User: The target is a Ferritin/DPS domain-containing protein from Actinomycetaceae.

Target sequence: MAEKVVIDALQRTLTDLIDLSLQAKQYHWNIQGARFRALHLALDEVVSVTRTDLDEVAERIATIGGFPDGRAVTVAKESGLDDAGTGPFNVDDVYTVMAEKLYGASRRIQNDLSKVDEADPLSGDLLIGVARNLELQGWFMKASAVEN

Starting antibody Fv: VH: QVQLQQSDAELVKPGASVKISCKASGYTFTNDWMHWAKQKPEQGLEWIGYIFPNVGRSKYNEKFKGKATLTADKSSSTAYMQLNSLTSEDSAVYFCKREFSPHWGQGTTLTVSS VL: DIQMTQSPASLSVSVGETVTITCRASENIKIYLAWYQQKQGKSPQLLVYAASNLLDGVPSRFSGSGSGTQYSLKINSLQSEDFGSYYCQHLFGEPLTFGGGTRLEIK

All structures and outcomes here are computed predictions, so real binding may differ.

With each chain numbered sequentially, what does heavy T28D do?

Model: This mutant ranks better than the start and becomes the running best. Neither threonine nor aspartate makes steady contact with the target from this CDR-H1 position. Nearby, heavy Asn31 comes to rest against target Gln110, so the effect may be indirect, but the contacts do not clearly explain it.

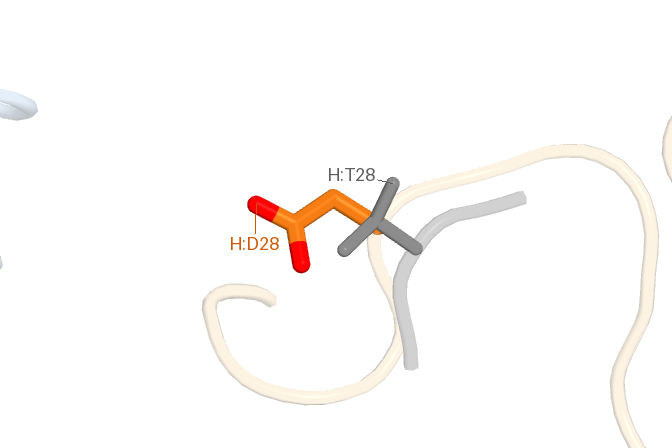
Heavy T28D, with no target residue close enough to draw; close-ups show the old side chain in gray, the new one in orange and any target residues in blue. Throughout, dashed lines are the polar contacts of just the one model drawn; the text counts only contacts that most of the models share.

User: What happens when heavy D32S is added?

Model: It is predicted to boost binding, and it joins T28D in the running best. Heavy Asp32 in CDR-H1 holds a negative charge close to target Glu135, which is also negative. Serine is neutral and has no steady target contact, so the likely benefit is relief from repulsion. Elsewhere, light Lys30 settles against target Glu45, and light Asn53 gains a hydrogen bond to the backbone of target Phe140.

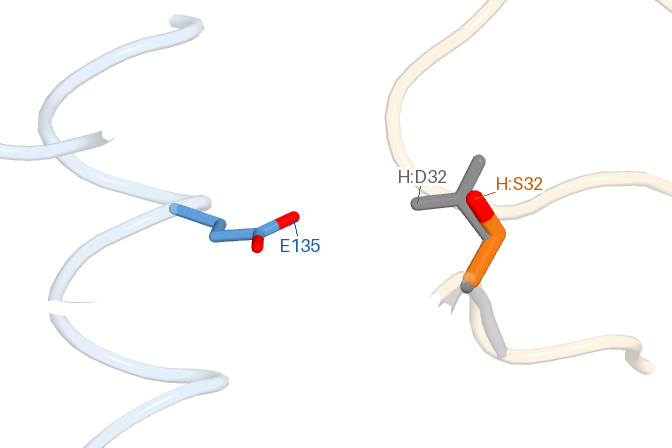
Heavy D32S, shown with target Glu135.

User: How does heavy N31S fare?

Model: It ranks about level with the running best and is not kept. In CDR-H1, heavy Asn31 lies against target Gln110, while the shorter serine forms a hydrogen bond with that residue. The trade between these small polar side chains appears to be even.

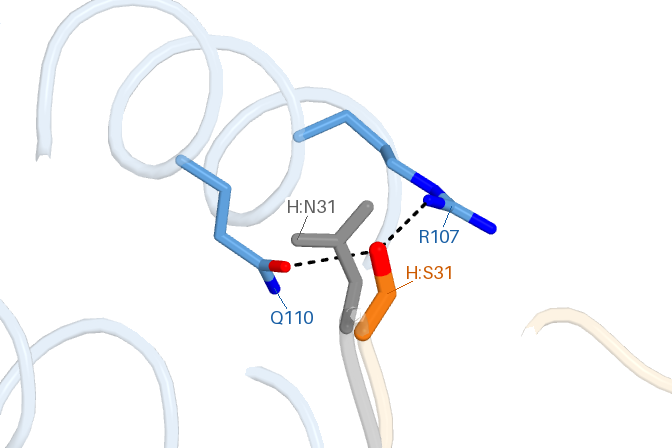
Heavy N31S, with target Arg107 and Gln110.

User: What about heavy R57K?

Model: Predicted binding is essentially unchanged, so arginine stays. Heavy Arg57 in CDR-H2 forms salt bridges with target Asp117 and Asp125 and leans on Ile128. Lysine preserves these interactions and adds a hydrogen bond to the backbone of target Pro121, while heavy Val55 also reaches target Ile128. Either positive side chain seems to suit this acidic patch.

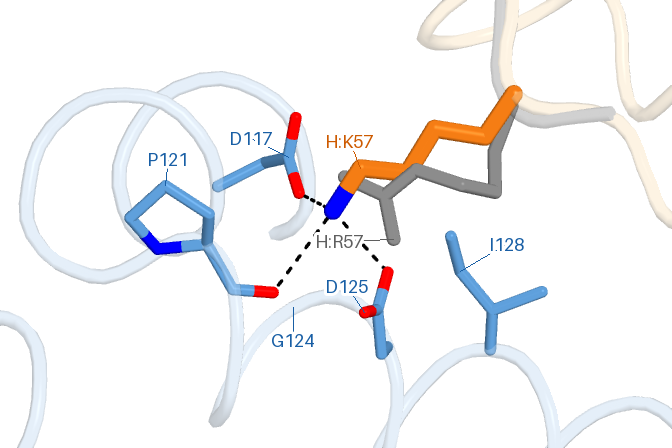
Heavy R57K, among target Asp117, Pro121, Gly124, Asp125 and Ile128.

User: How does light F92K compare?

Model: The mutant ranks about the same and is set aside. Neither phenylalanine nor lysine engages the target steadily from this CDR-L3 position, which may be why such different chemistry is tolerated. Light Asn53 loses its hydrogen bond to the backbone of target Phe140 at no evident cost.

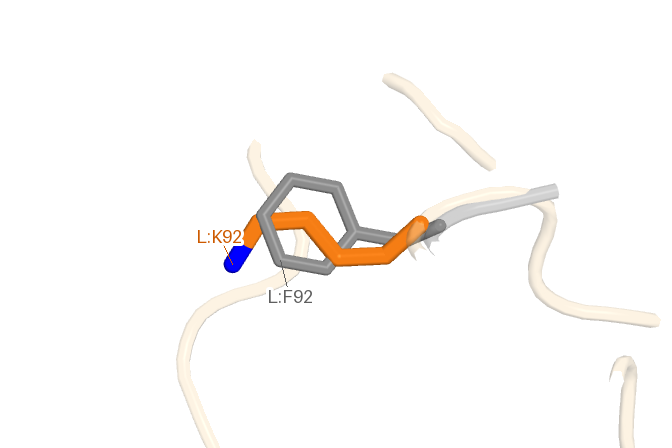
Light F92K, with no target residue near enough to show.

User: What is the effect of light N53D?

Model: It makes no clear difference to the ranking, and the running best stands. Light Asn53 in CDR-L2 hydrogen-bonds to target Ser144 and the backbone of Phe140. Aspartate lacks the amide's hydrogen bond donor, loses these bonds and only grazes Phe140. They probably contribute little overall, as is common for polar groups that could bond with water instead.

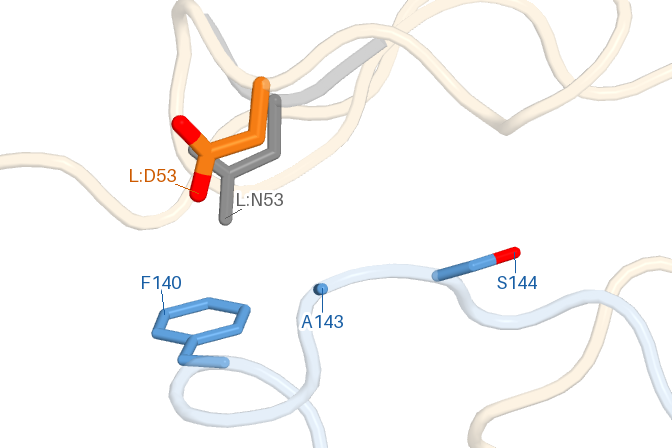
Light N53D, alongside target Phe140, Ala143 and Ser144.

User: And heavy F52I?

Model: This mutation is predicted to diminish binding, so it is dropped. The ring of heavy Phe52 in CDR-H2 spans target Gln110, Leu113 and Ile128, whereas isoleucine reaches only Ile128. Heavy Val55 also loses touch with target Leu113 and Asp117, and heavy Asn31 with target Gln110.

New contacts do form: heavy Tyr50 meets target Ile128, and heavy Asn31 and Asn54 hydrogen-bond to target Arg107 and Gln110, respectively. They apparently cannot replace the coverage that a broad ring gives this largely hydrophobic patch.

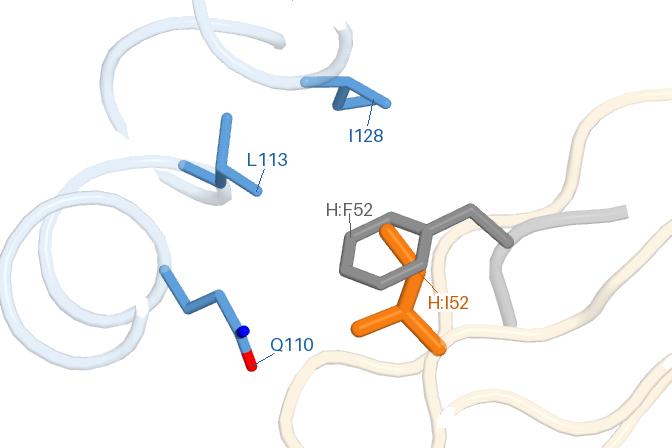
Heavy F52I, with target Gln110, Leu113 and Ile128.

User: Where does light L96F rank?

Model: It roughly ties with the running best and is not carried forward. Light Leu96 in CDR-L3 only brushes target Arg132. The larger phenylalanine sits against that arginine, but the salt bridge from light Glu94 to the same residue disappears. The gain and the loss may cancel.

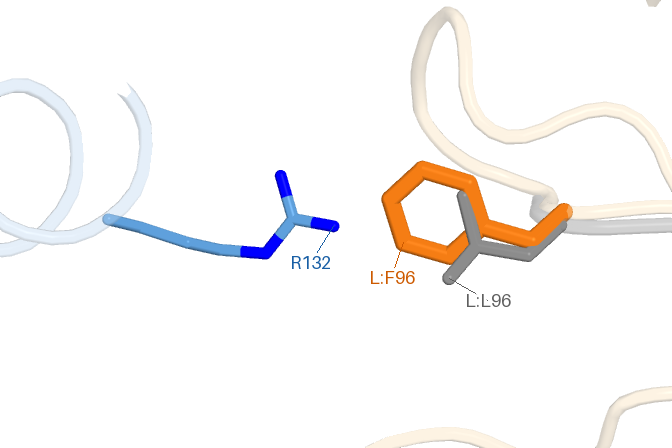
Light L96F, beside target Arg132.

User: What does light Y32D do?

Model: The mutant ranks worse, and tyrosine is retained. Light Tyr32 in CDR-L1 hydrogen-bonds to target Glu45 and Gln137 while fitting against Glu45, Leu136 and Phe140. Aspartate keeps only the Phe140 contact and brings a negative charge near Glu45.

Other interactions go too: light Ile31 and Asn53 lose their contacts with target Phe140, and light Glu94 loses its salt bridge to target Arg132. Charge repulsion, poorer packing and missing hydrogen bonds could all contribute, and this mutant cannot separate them.

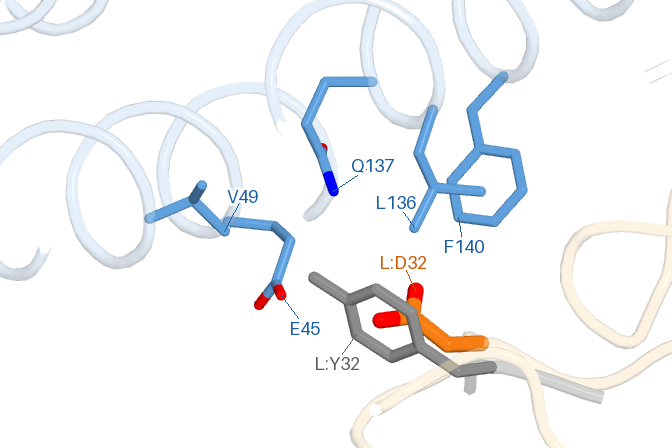
Light Y32D, among target Glu45, Val49, Leu136, Gln137 and Phe140.

User: How about heavy S101D?

Model: The ranking hardly moves, so serine remains. Both side chains merely skim target Trp139 from CDR-H3, but the surrounding contacts shift. Heavy Pro102 meets target Trp139, and light Tyr49 gains hydrogen bonds to target Ser144. Meanwhile, hydrogen bonds are lost between the heavy Phe100 backbone and target Trp139 and between light Asn53 and the target Phe140 backbone, and light Lys30 fits less closely against target Glu45. These changes seem to balance.

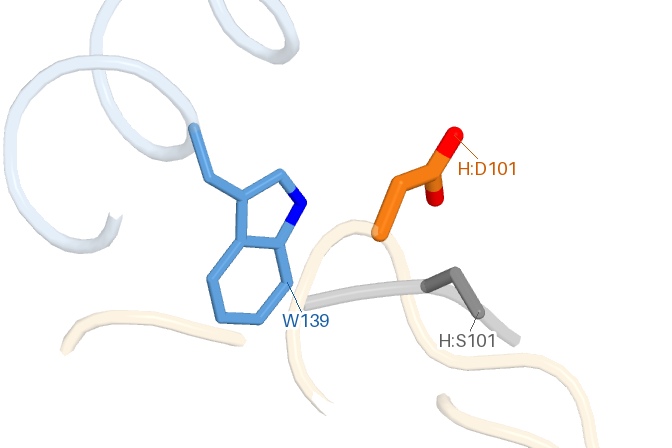
Heavy S101D, next to target Trp139.

User: What comes of light I31L?

Model: It is predicted to leave binding about the same and is not adopted. Light Ile31 in CDR-L1 rests on target Phe140. Leucine, which branches farther from the backbone, makes no steady target contact, and light Lys30 loses its close fit against target Glu45. The isoleucine contact looks dispensable, perhaps because other light chain residues also cover Phe140.

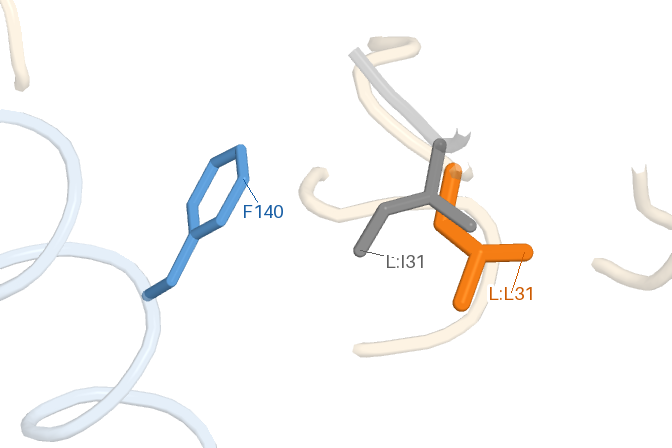
Light I31L, shown with target Phe140.

User: How does heavy N31K turn out?

Model: This mutant ranks on a par with the running best, which keeps asparagine. Lysine gives up the close CDR-H1 contact with target Gln110 and makes only glancing contact with it and Glu135, while heavy Val55 picks up target Ser114. No salt bridge forms, which may be why the added charge brings no benefit. With serine also tolerated, heavy position 31 appears undemanding.

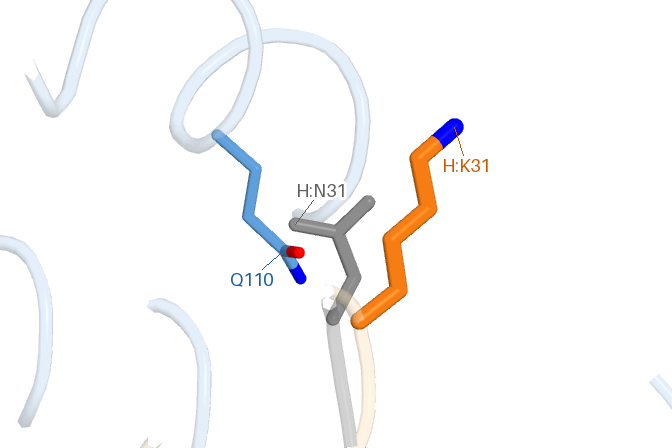
Heavy N31K, beside target Gln110.

User: What happens with heavy N54A?

Model: Predicted binding holds steady, and the running best is unchanged. Heavy Asn54 in CDR-H2 touches target Leu113, while the smaller alanine has no steady partner. A polar amide probably gains little from lying against a leucine, so there is little to lose by trimming it.

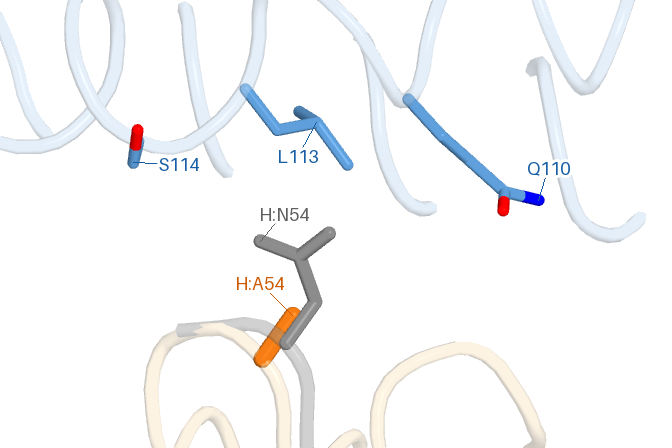
Heavy N54A, with target Gln110, Leu113 and Ser114.

User: How does heavy F100Y fare?

Model: It ranks worse than the running best and is not kept. Heavy Phe100 in CDR-H3 nestles among target Arg132, Glu135, Leu136 and Trp139, and its backbone hydrogen-bonds to Trp139. Tyrosine retains all of this except the Arg132 contact, and light Asn53 loses its bond to the backbone of target Phe140. The extra hydroxyl finds no hydrogen bond partner on the target, so it may displace the ring or be costly to bury.

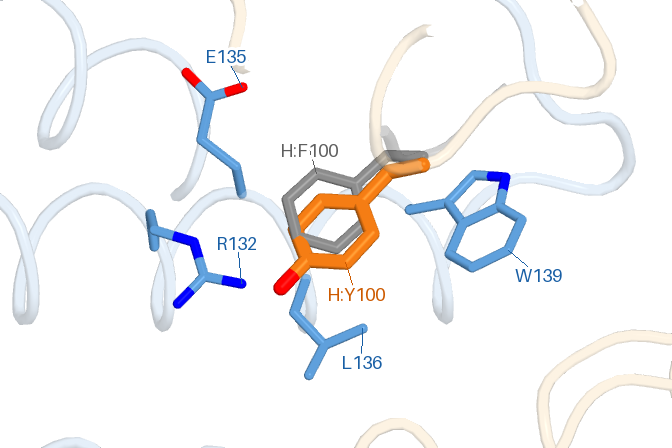
Heavy F100Y, among target Arg132, Glu135, Leu136 and Trp139.

User: Which design is best overall?

Model: It is heavy T28D+D32S with the original light chain, which ranks better than the start and has a confidently predicted interface.

Its sequence is: VH: QVQLQQSDAELVKPGASVKISCKASGYDFTNSWMHWAKQKPEQGLEWIGYIFPNVGRSKYNEKFKGKATLTADKSSSTAYMQLNSLTSEDSAVYFCKREFSPHWGQGTTLTVSS VL: DIQMTQSPASLSVSVGETVTITCRASENIKIYLAWYQQKQGKSPQLLVYAASNLLDGVPSRFSGSGSGTQYSLKINSLQSEDFGSYYCQHLFGEPLTFGGGTRLEIK

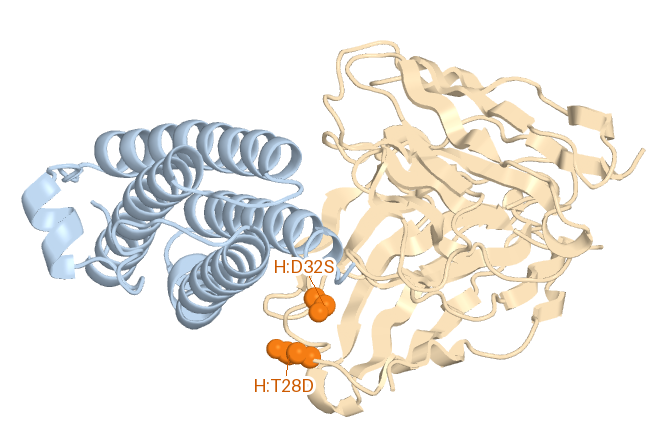
The whole final complex, with the target in pale blue, the binder in pale orange and the side chains of heavy T28D+D32S as orange spheres.

User: What does this target want from a binder?

Model: The predictions favor aromatic side chains laid across its helices. The clearest cases are heavy Phe52 over target Leu113 and Ile128, heavy Phe100 among target Arg132, Leu136 and Trp139, and light Tyr32, which combines ring contacts with hydrogen bonds to target Glu45 and Gln137. Heavy Trp33 and Tyr50 and light Tyr49 extend this modelled surface, though no mutant tests them.

The modelled interface also pairs opposite charges. Heavy Arg57, for which lysine serves about as well, faces target Asp117 and Asp125. Heavy Lys59 meets target Asp125, light Lys30 meets target Glu45, and heavy Glu99 and light Glu94 meet target Arg132. At the margin, the predictions prefer neutral serine at heavy 32 and, for unclear reasons, aspartate at heavy 28.

They disfavor aspartate at heavy 32 or light 32, where it approaches a target glutamate, as well as isoleucine in place of the heavy Phe52 ring and a hydroxyl on heavy Phe100. Overall, they favor preserving the aromatic core and removing like-charge pairings around it.